Side-chain replacements in a nanobody against a DUF736 protein

The starting design is a nanobody, a single antibody domain, modelled against a patch of strands and loops on a DUF736 domain-containing protein. Every structure and binding effect described here is computed, and nothing has been measured.

Target sequence: MTELSNFIRFNEDGTLSGNIASIAYDIDVAGEPYTSTNKDAPVYRIFAKSPRGRRVELGGIWKKKNQNGGDYLSLSVSTGHGRLNANLGRYPGQDDEDLMAVIPWD

Starting binder sequence: QLQLVESGGGLVQAGGSLRLSCTASGSTGPMGWFRQGPGKEREFVASISRSGGSTYYADSVKGRFTISRDNAKNTLYLQMNSLKSEDTAVYYCAAFLRGNRRILFDHWGKGTRVTVSS

Residues are numbered sequentially along each chain, not by an antibody scheme. The binder's Pro30, Ser47, Ser49 and Ser54 gather around Asp13, on an acidic target loop. Binder Tyr56 and Asp59 meet a strand surface formed by target Thr15, Glu32 and Arg55. The binder's Phe34, Phe44, Phe105 and Trp108 cover the stretch from target Pro33 to Thr35, while binder Leu104 rests on target Tyr44.

Each round makes replacements in the running best binder, initially this starting design, and compares the result with it.

Q: What does arginine in place of Ser49 do?

A: It is predicted to impair binding. The serine fits against target Glu12 and Asp13, where a positive charge might seem welcome, but the arginine variant cannot be placed reliably on the target. The long side chain may need more room than the site offers. Serine stays.

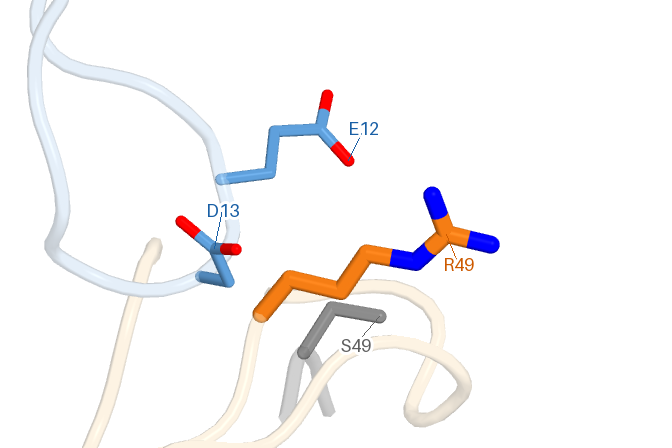
Arginine (orange) in place of Ser49 (gray), with target Glu12 and Asp13 in blue. Dashes in these pictures mark polar contacts in a single prediction; the text counts only contacts that most of the models share.

Q: How about tyrosine in place of Ser49?

A: This too is predicted to impair binding, and it is dropped. Tyrosine keeps a hydroxyl but carries it on a bulky ring. No dependable complex emerges, so crowding against target Glu12 and Asp13 is only an inference.

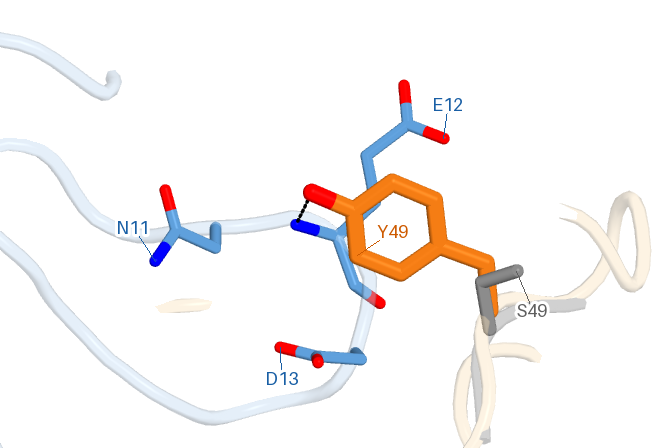
Tyrosine in place of Ser49, with target Asn11, Glu12 and Asp13.

Q: What happens with asparagine in place of Ser54 and tryptophan in place of Arg101?

A: The pair is predicted to impair binding. Ser54 hydrogen-bonds to target Asp13, while Arg101 only grazes target Phe10 and Glu97. The variant's position on the target is uncertain, and either replacement could be responsible. Neither is kept.

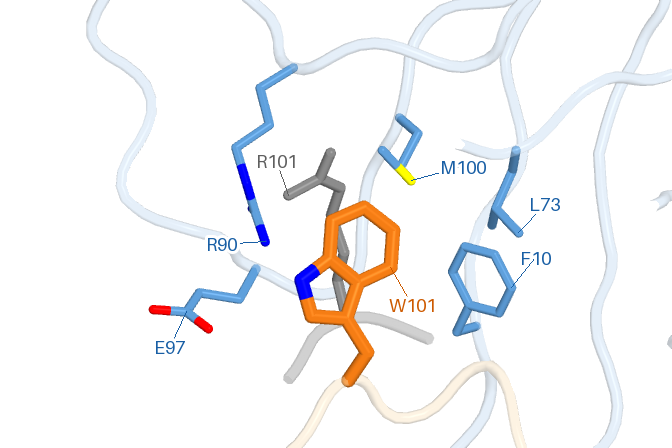
Tryptophan in place of Arg101, with target Phe10, Leu73 and Glu97.

Q: And arginine in place of Ser49, combined with serine in place of Tyr56?

A: Together they are predicted to impair binding, so both are set aside. Tyr56 lies against target Thr15 and Glu32 and hydrogen-bonds to target Glu32 and Arg55. Serine is probably too short to do the same, but there is no trustworthy structure to check, and the arginine is already unfavorable alone.

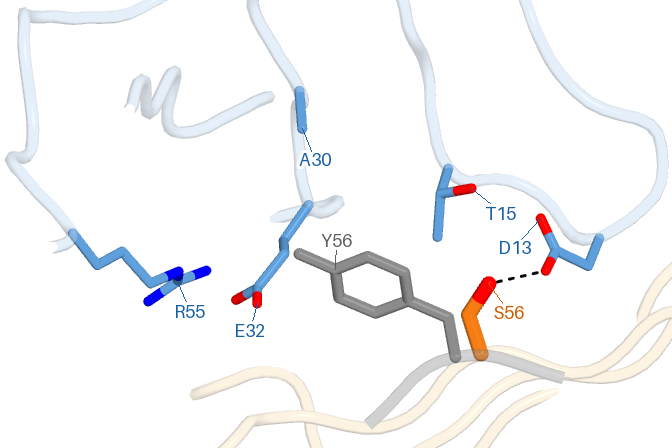
Serine in place of Tyr56, with target Thr15, Glu32 and Arg55.

Q: How does arginine in place of Tyr56 fare?

A: The replacement is predicted to impair binding, and tyrosine remains. The new contacts cannot be read with confidence. Plausibly, the strand surface suits a flat ring, and any attraction to target Glu32 is offset by repulsion from target Arg55.

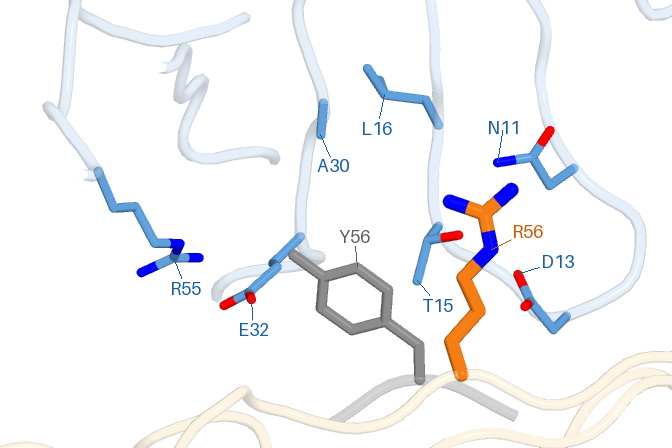
Arginine in place of Tyr56, with target Thr15, Glu32 and Arg55.

Q: What comes of tyrosine in place of Phe105?

A: Adding that hydroxyl is predicted to impair binding. Phenylalanine sits against the ring of target Pro33, a common nonpolar pairing, whereas the variant finds no convincing fit. Burying a polar group here may be costly. Phe105 is retained.

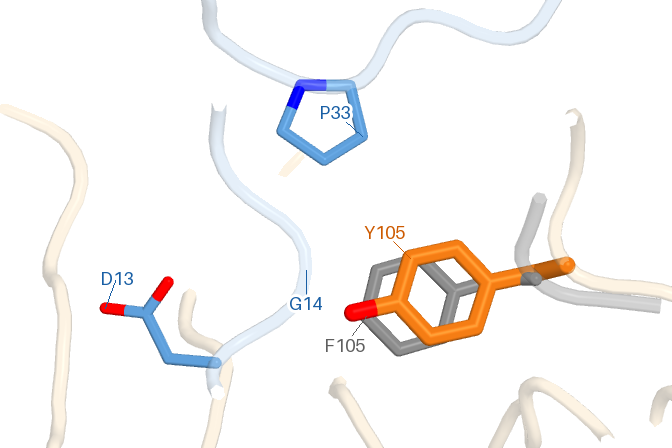
Tyrosine in place of Phe105, with target Asp13, Gly14 and Pro33.

Q: What about asparagine in place of Ser49?

A: Asparagine is predicted to impair binding as well, and is discarded. Serine's fit against target Glu12 and Asp13 again gives way to an uncertain complex. Charged, aromatic and neutral polar replacements have now all lost here, and all are larger than serine, which suggests limited space.

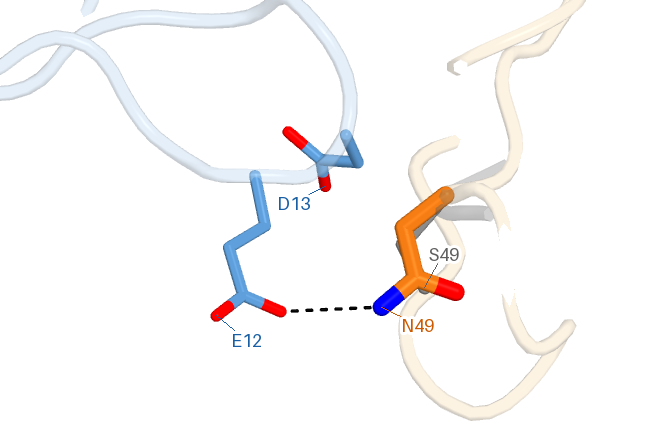
Asparagine in place of Ser49, with target Glu12 and Asp13.

Q: What is the effect of glutamine in place of Arg102?

A: Predicted binding is essentially unchanged. Arginine touches target Asp71 and Leu73, while glutamine keeps only the leucine contact, and binder Ser49 slips off target Asp13. The lost contacts apparently matter little here. The starting design remains the running best.

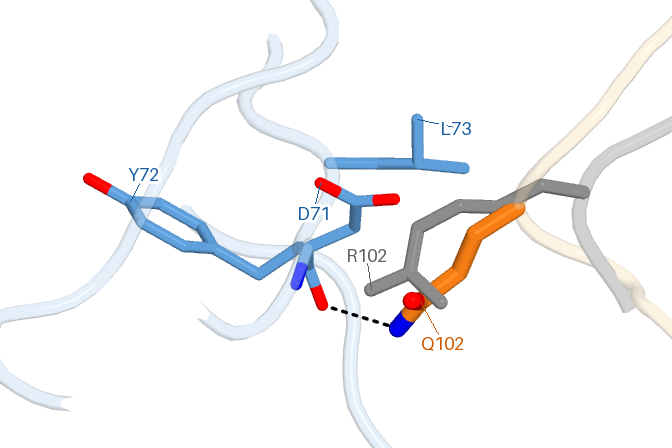
Glutamine in place of Arg102, with target Asp71, Tyr72 and Leu73.

Q: What does arginine in place of Ile103 do?

A: It is predicted to improve binding greatly. Isoleucine has no lasting contact with the target. Arginine lies against target Phe10, hydrogen-bonds to the backbone of target Glu97, and uses its own backbone to bond to target Tyr44. Its long stem and positive tip seem well matched to an aromatic patch beside an acidic loop.

Elsewhere, binder Ser47 settles against target Asp13, while some contacts lapse, including the hydrogen bond from binder Tyr56 to target Arg55. This variant becomes the running best.

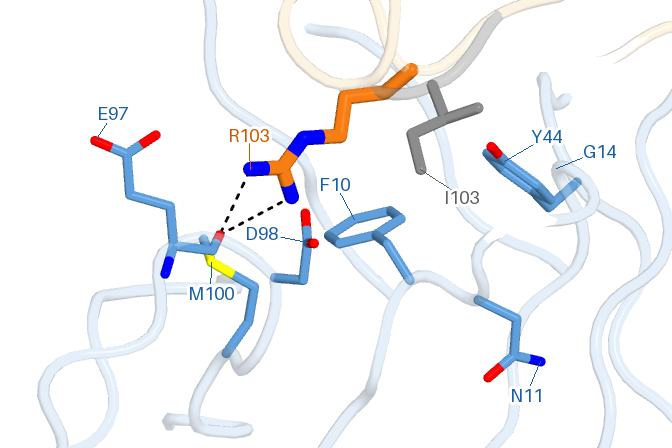
Arginine in place of Ile103, with target Phe10, Tyr44, Glu97 and Asp98.

Q: How about proline in place of Arg103?

A: Proline is predicted to impair binding severely. It touches target Phe10, Tyr44 and Leu73 and preserves the backbone bond to Tyr44, but the hydrogen bond to target Glu97 disappears. Binder Phe105 also leaves target Gly14. Nonpolar contact seems a poor substitute for reaching the acidic loop, and arginine stays.

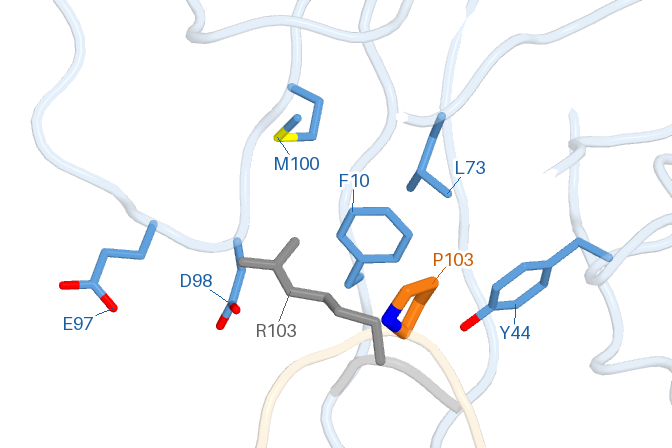
Proline in place of Arg103, with target Phe10, Tyr44, Leu73 and Glu97.

Q: What happens with tyrosine in place of Asn100?

A: This replacement is predicted to impair binding and is not kept. Asparagine touches and hydrogen-bonds to target Asp98, whereas tyrosine finds no consistent partner. The compact amide probably places a hydrogen-bond donor where the longer ring cannot.

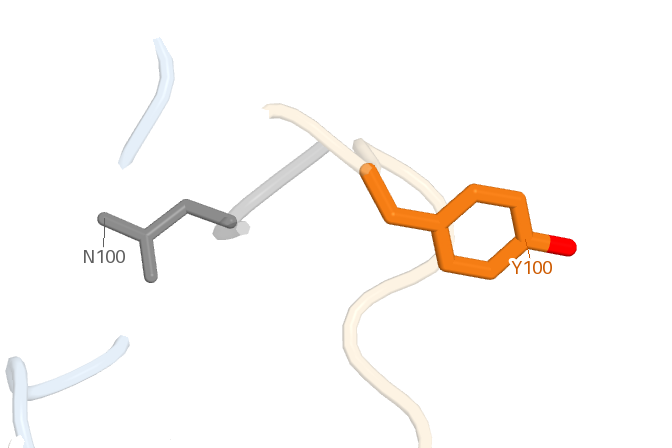
Tyrosine in place of Asn100, with the old binder laid onto the new pose and no target residue near enough to draw.

Q: And alanine in place of Pro30?

A: Alanine is predicted to improve binding. Like proline, it touches target Asp13, and now binder Ser49 and Ser54 nestle against that aspartate too, although binder Arg103 loses its bond to the backbone of target Glu97. Removing the rigid ring may let the binder close around Asp13 more comfortably. Ala30 joins Arg103 in the running best.

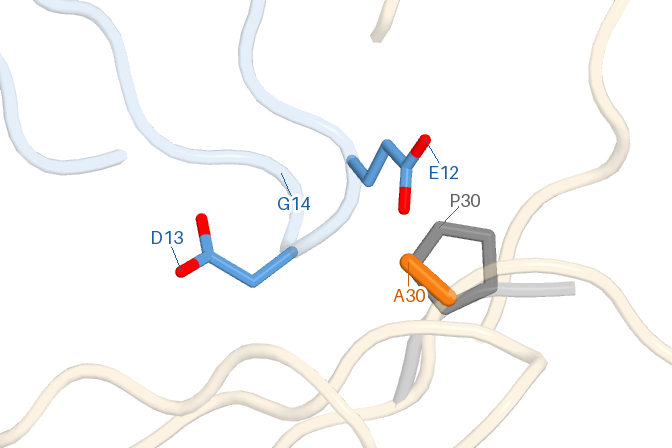
Alanine in place of Pro30, with target Glu12, Asp13 and Gly14.

Q: What comes of tyrosine in place of Arg50 plus asparagine in place of Tyr56?

A: This round is predicted to impair binding sharply, and neither replacement is kept. Arg50 only brushes target Glu12, and its successor makes no persistent contact. Asn56 still reaches target Thr15 but loses tyrosine's packing and hydrogen bond with target Glu32. That loss is a plausible cause, though the replacements cannot be separated. A new salt bridge from binder Arg101 to target Glu97 does not compensate.

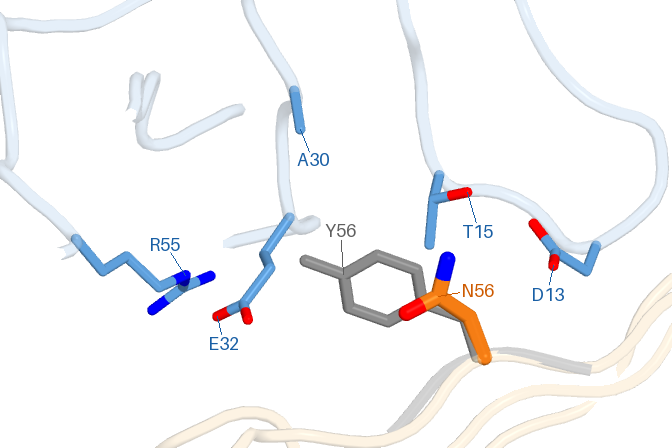
Asparagine in place of Tyr56, with target Thr15, Glu32 and Arg55.

Q: With Ala30 in the binder, how does proline in place of Arg103 fare?

A: Once more it is predicted to impair binding severely, so arginine is retained. Here arginine touches target Phe10 and forms a salt bridge with target Asp98. Proline trades these for contact with target Val43, Tyr44 and Leu73. The backbone bond to Tyr44 survives again, suggesting that arginine's advantage lies in its side chain.

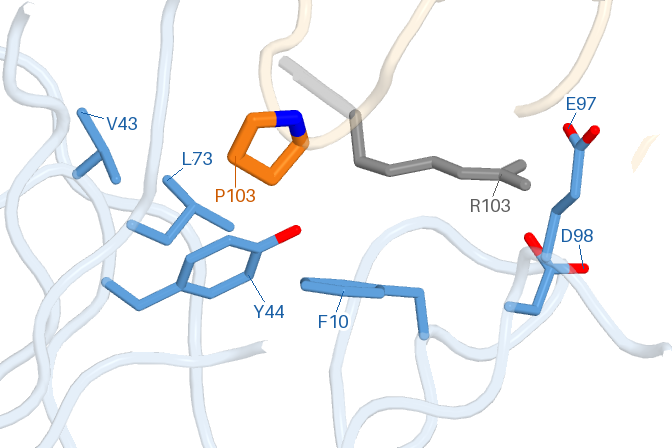
Proline in place of Arg103, with target Phe10, Val43, Tyr44, Leu73 and Asp98.

Q: What about isoleucine in place of Phe96 together with lysine in place of Arg102?

A: The combination is predicted to improve binding. Phe96 has no stable target contact, and isoleucine merely skims target Gly14. Lysine gives up the salt bridge that Arg102 makes with target Asp71 in this background, while binder Arg101 gains one with target Glu97. These contacts do not clearly explain the gain, and neither replacement can take the credit alone. Both enter the running best.

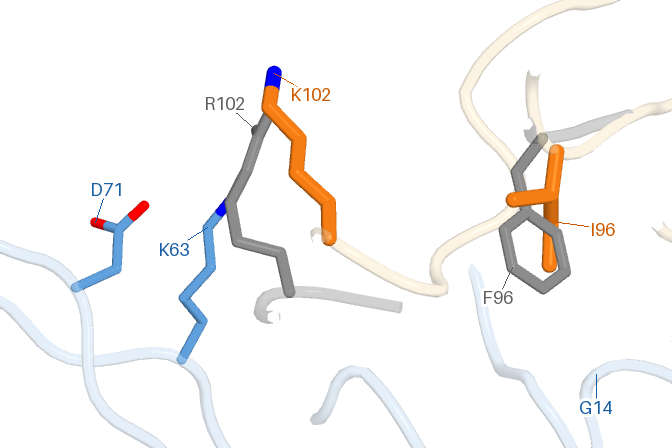
Lysine in place of Arg102 and isoleucine in place of Phe96, with target Gly14, Lys63 and Asp71.

Q: What is the effect of tyrosine in place of Arg103?

A: Tyrosine is predicted to impair binding. Arginine here touches target Phe10, hydrogen-bonds with target Tyr44 and Glu97, and pairs its charge with target Asp98. Tyrosine makes only glancing contact with target Tyr44 and Lys63, and binder Arg101 loses its salt bridge. A neutral ring appears unable to hold the acidic loop. Arginine stays.

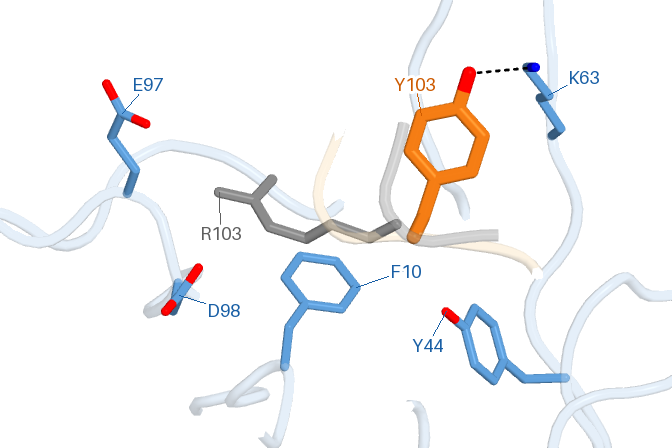
Tyrosine in place of Arg103, with target Phe10, Tyr44, Lys63, Glu97 and Asp98.

Q: What happens with asparagine in place of Ser47 and tyrosine in place of Arg103?

A: They are predicted to impair binding heavily, and both are dropped. Ser47 sits against target Asp13 and hydrogen-bonds to its backbone, while Arg103 engages target Glu97 and Asp98. The variant has no reliable placement. It fares worse than the tyrosine alone, so asparagine likely adds a penalty, perhaps by crowding the target's Asp13 loop.

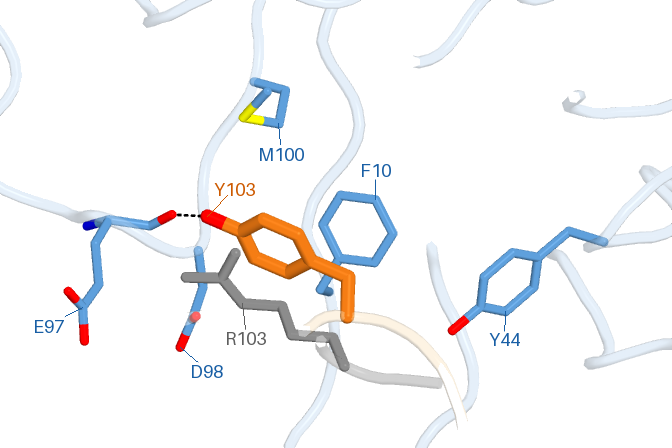
Tyrosine in place of Arg103, with target Phe10, Tyr44, Glu97, Asp98 and Met100.

The best design overall carries Ala30, Ile96, Lys102 and Arg103. Together they are predicted to improve binding greatly over the start, and the interface is modelled with confidence.

Its sequence: QLQLVESGGGLVQAGGSLRLSCTASGSTGAMGWFRQGPGKEREFVASISRSGGSTYYADSVKGRFTISRDNAKNTLYLQMNSLKSEDTAVYYCAAILRGNRKRLFDHWGKGTRVTVSS

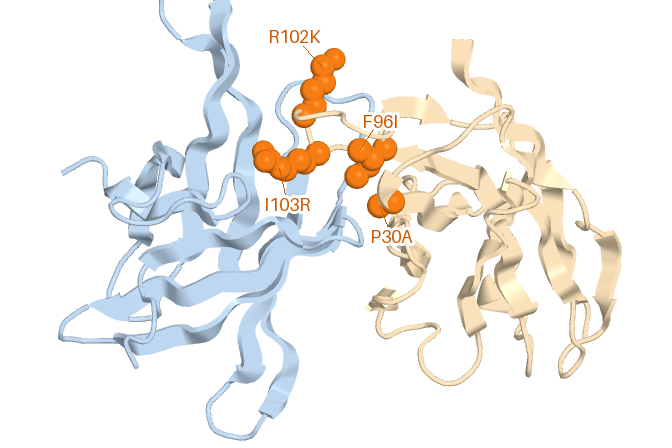
The whole final complex, with the target pale blue, the binder pale orange and the side chains that differ from the start as orange spheres.

The predictions favor a binder that engages both acidic loops of this site. At target Glu97 and Asp98, that means arginine at binder position 103, long enough to lie against target Phe10 and still offer charge and hydrogen bonds, supported by binder Asn100 and Arg101. Around target Glu12 and Asp13, small size seems to matter more than opposite charge: the favored binder has alanine at 30 and serines at 47, 49 and 54.

Elsewhere, the predictions favor aromatic rings, with binder Tyr56 across target Thr15 and Glu32 and binder Phe105 against target Pro33. Binder position 102 appears more tolerant. The things to avoid in the binder are larger side chains at 49 and probably 47, tyrosine at 100 or 105, loss of the ring at 56, and an uncharged residue such as isoleucine, proline or tyrosine at 103.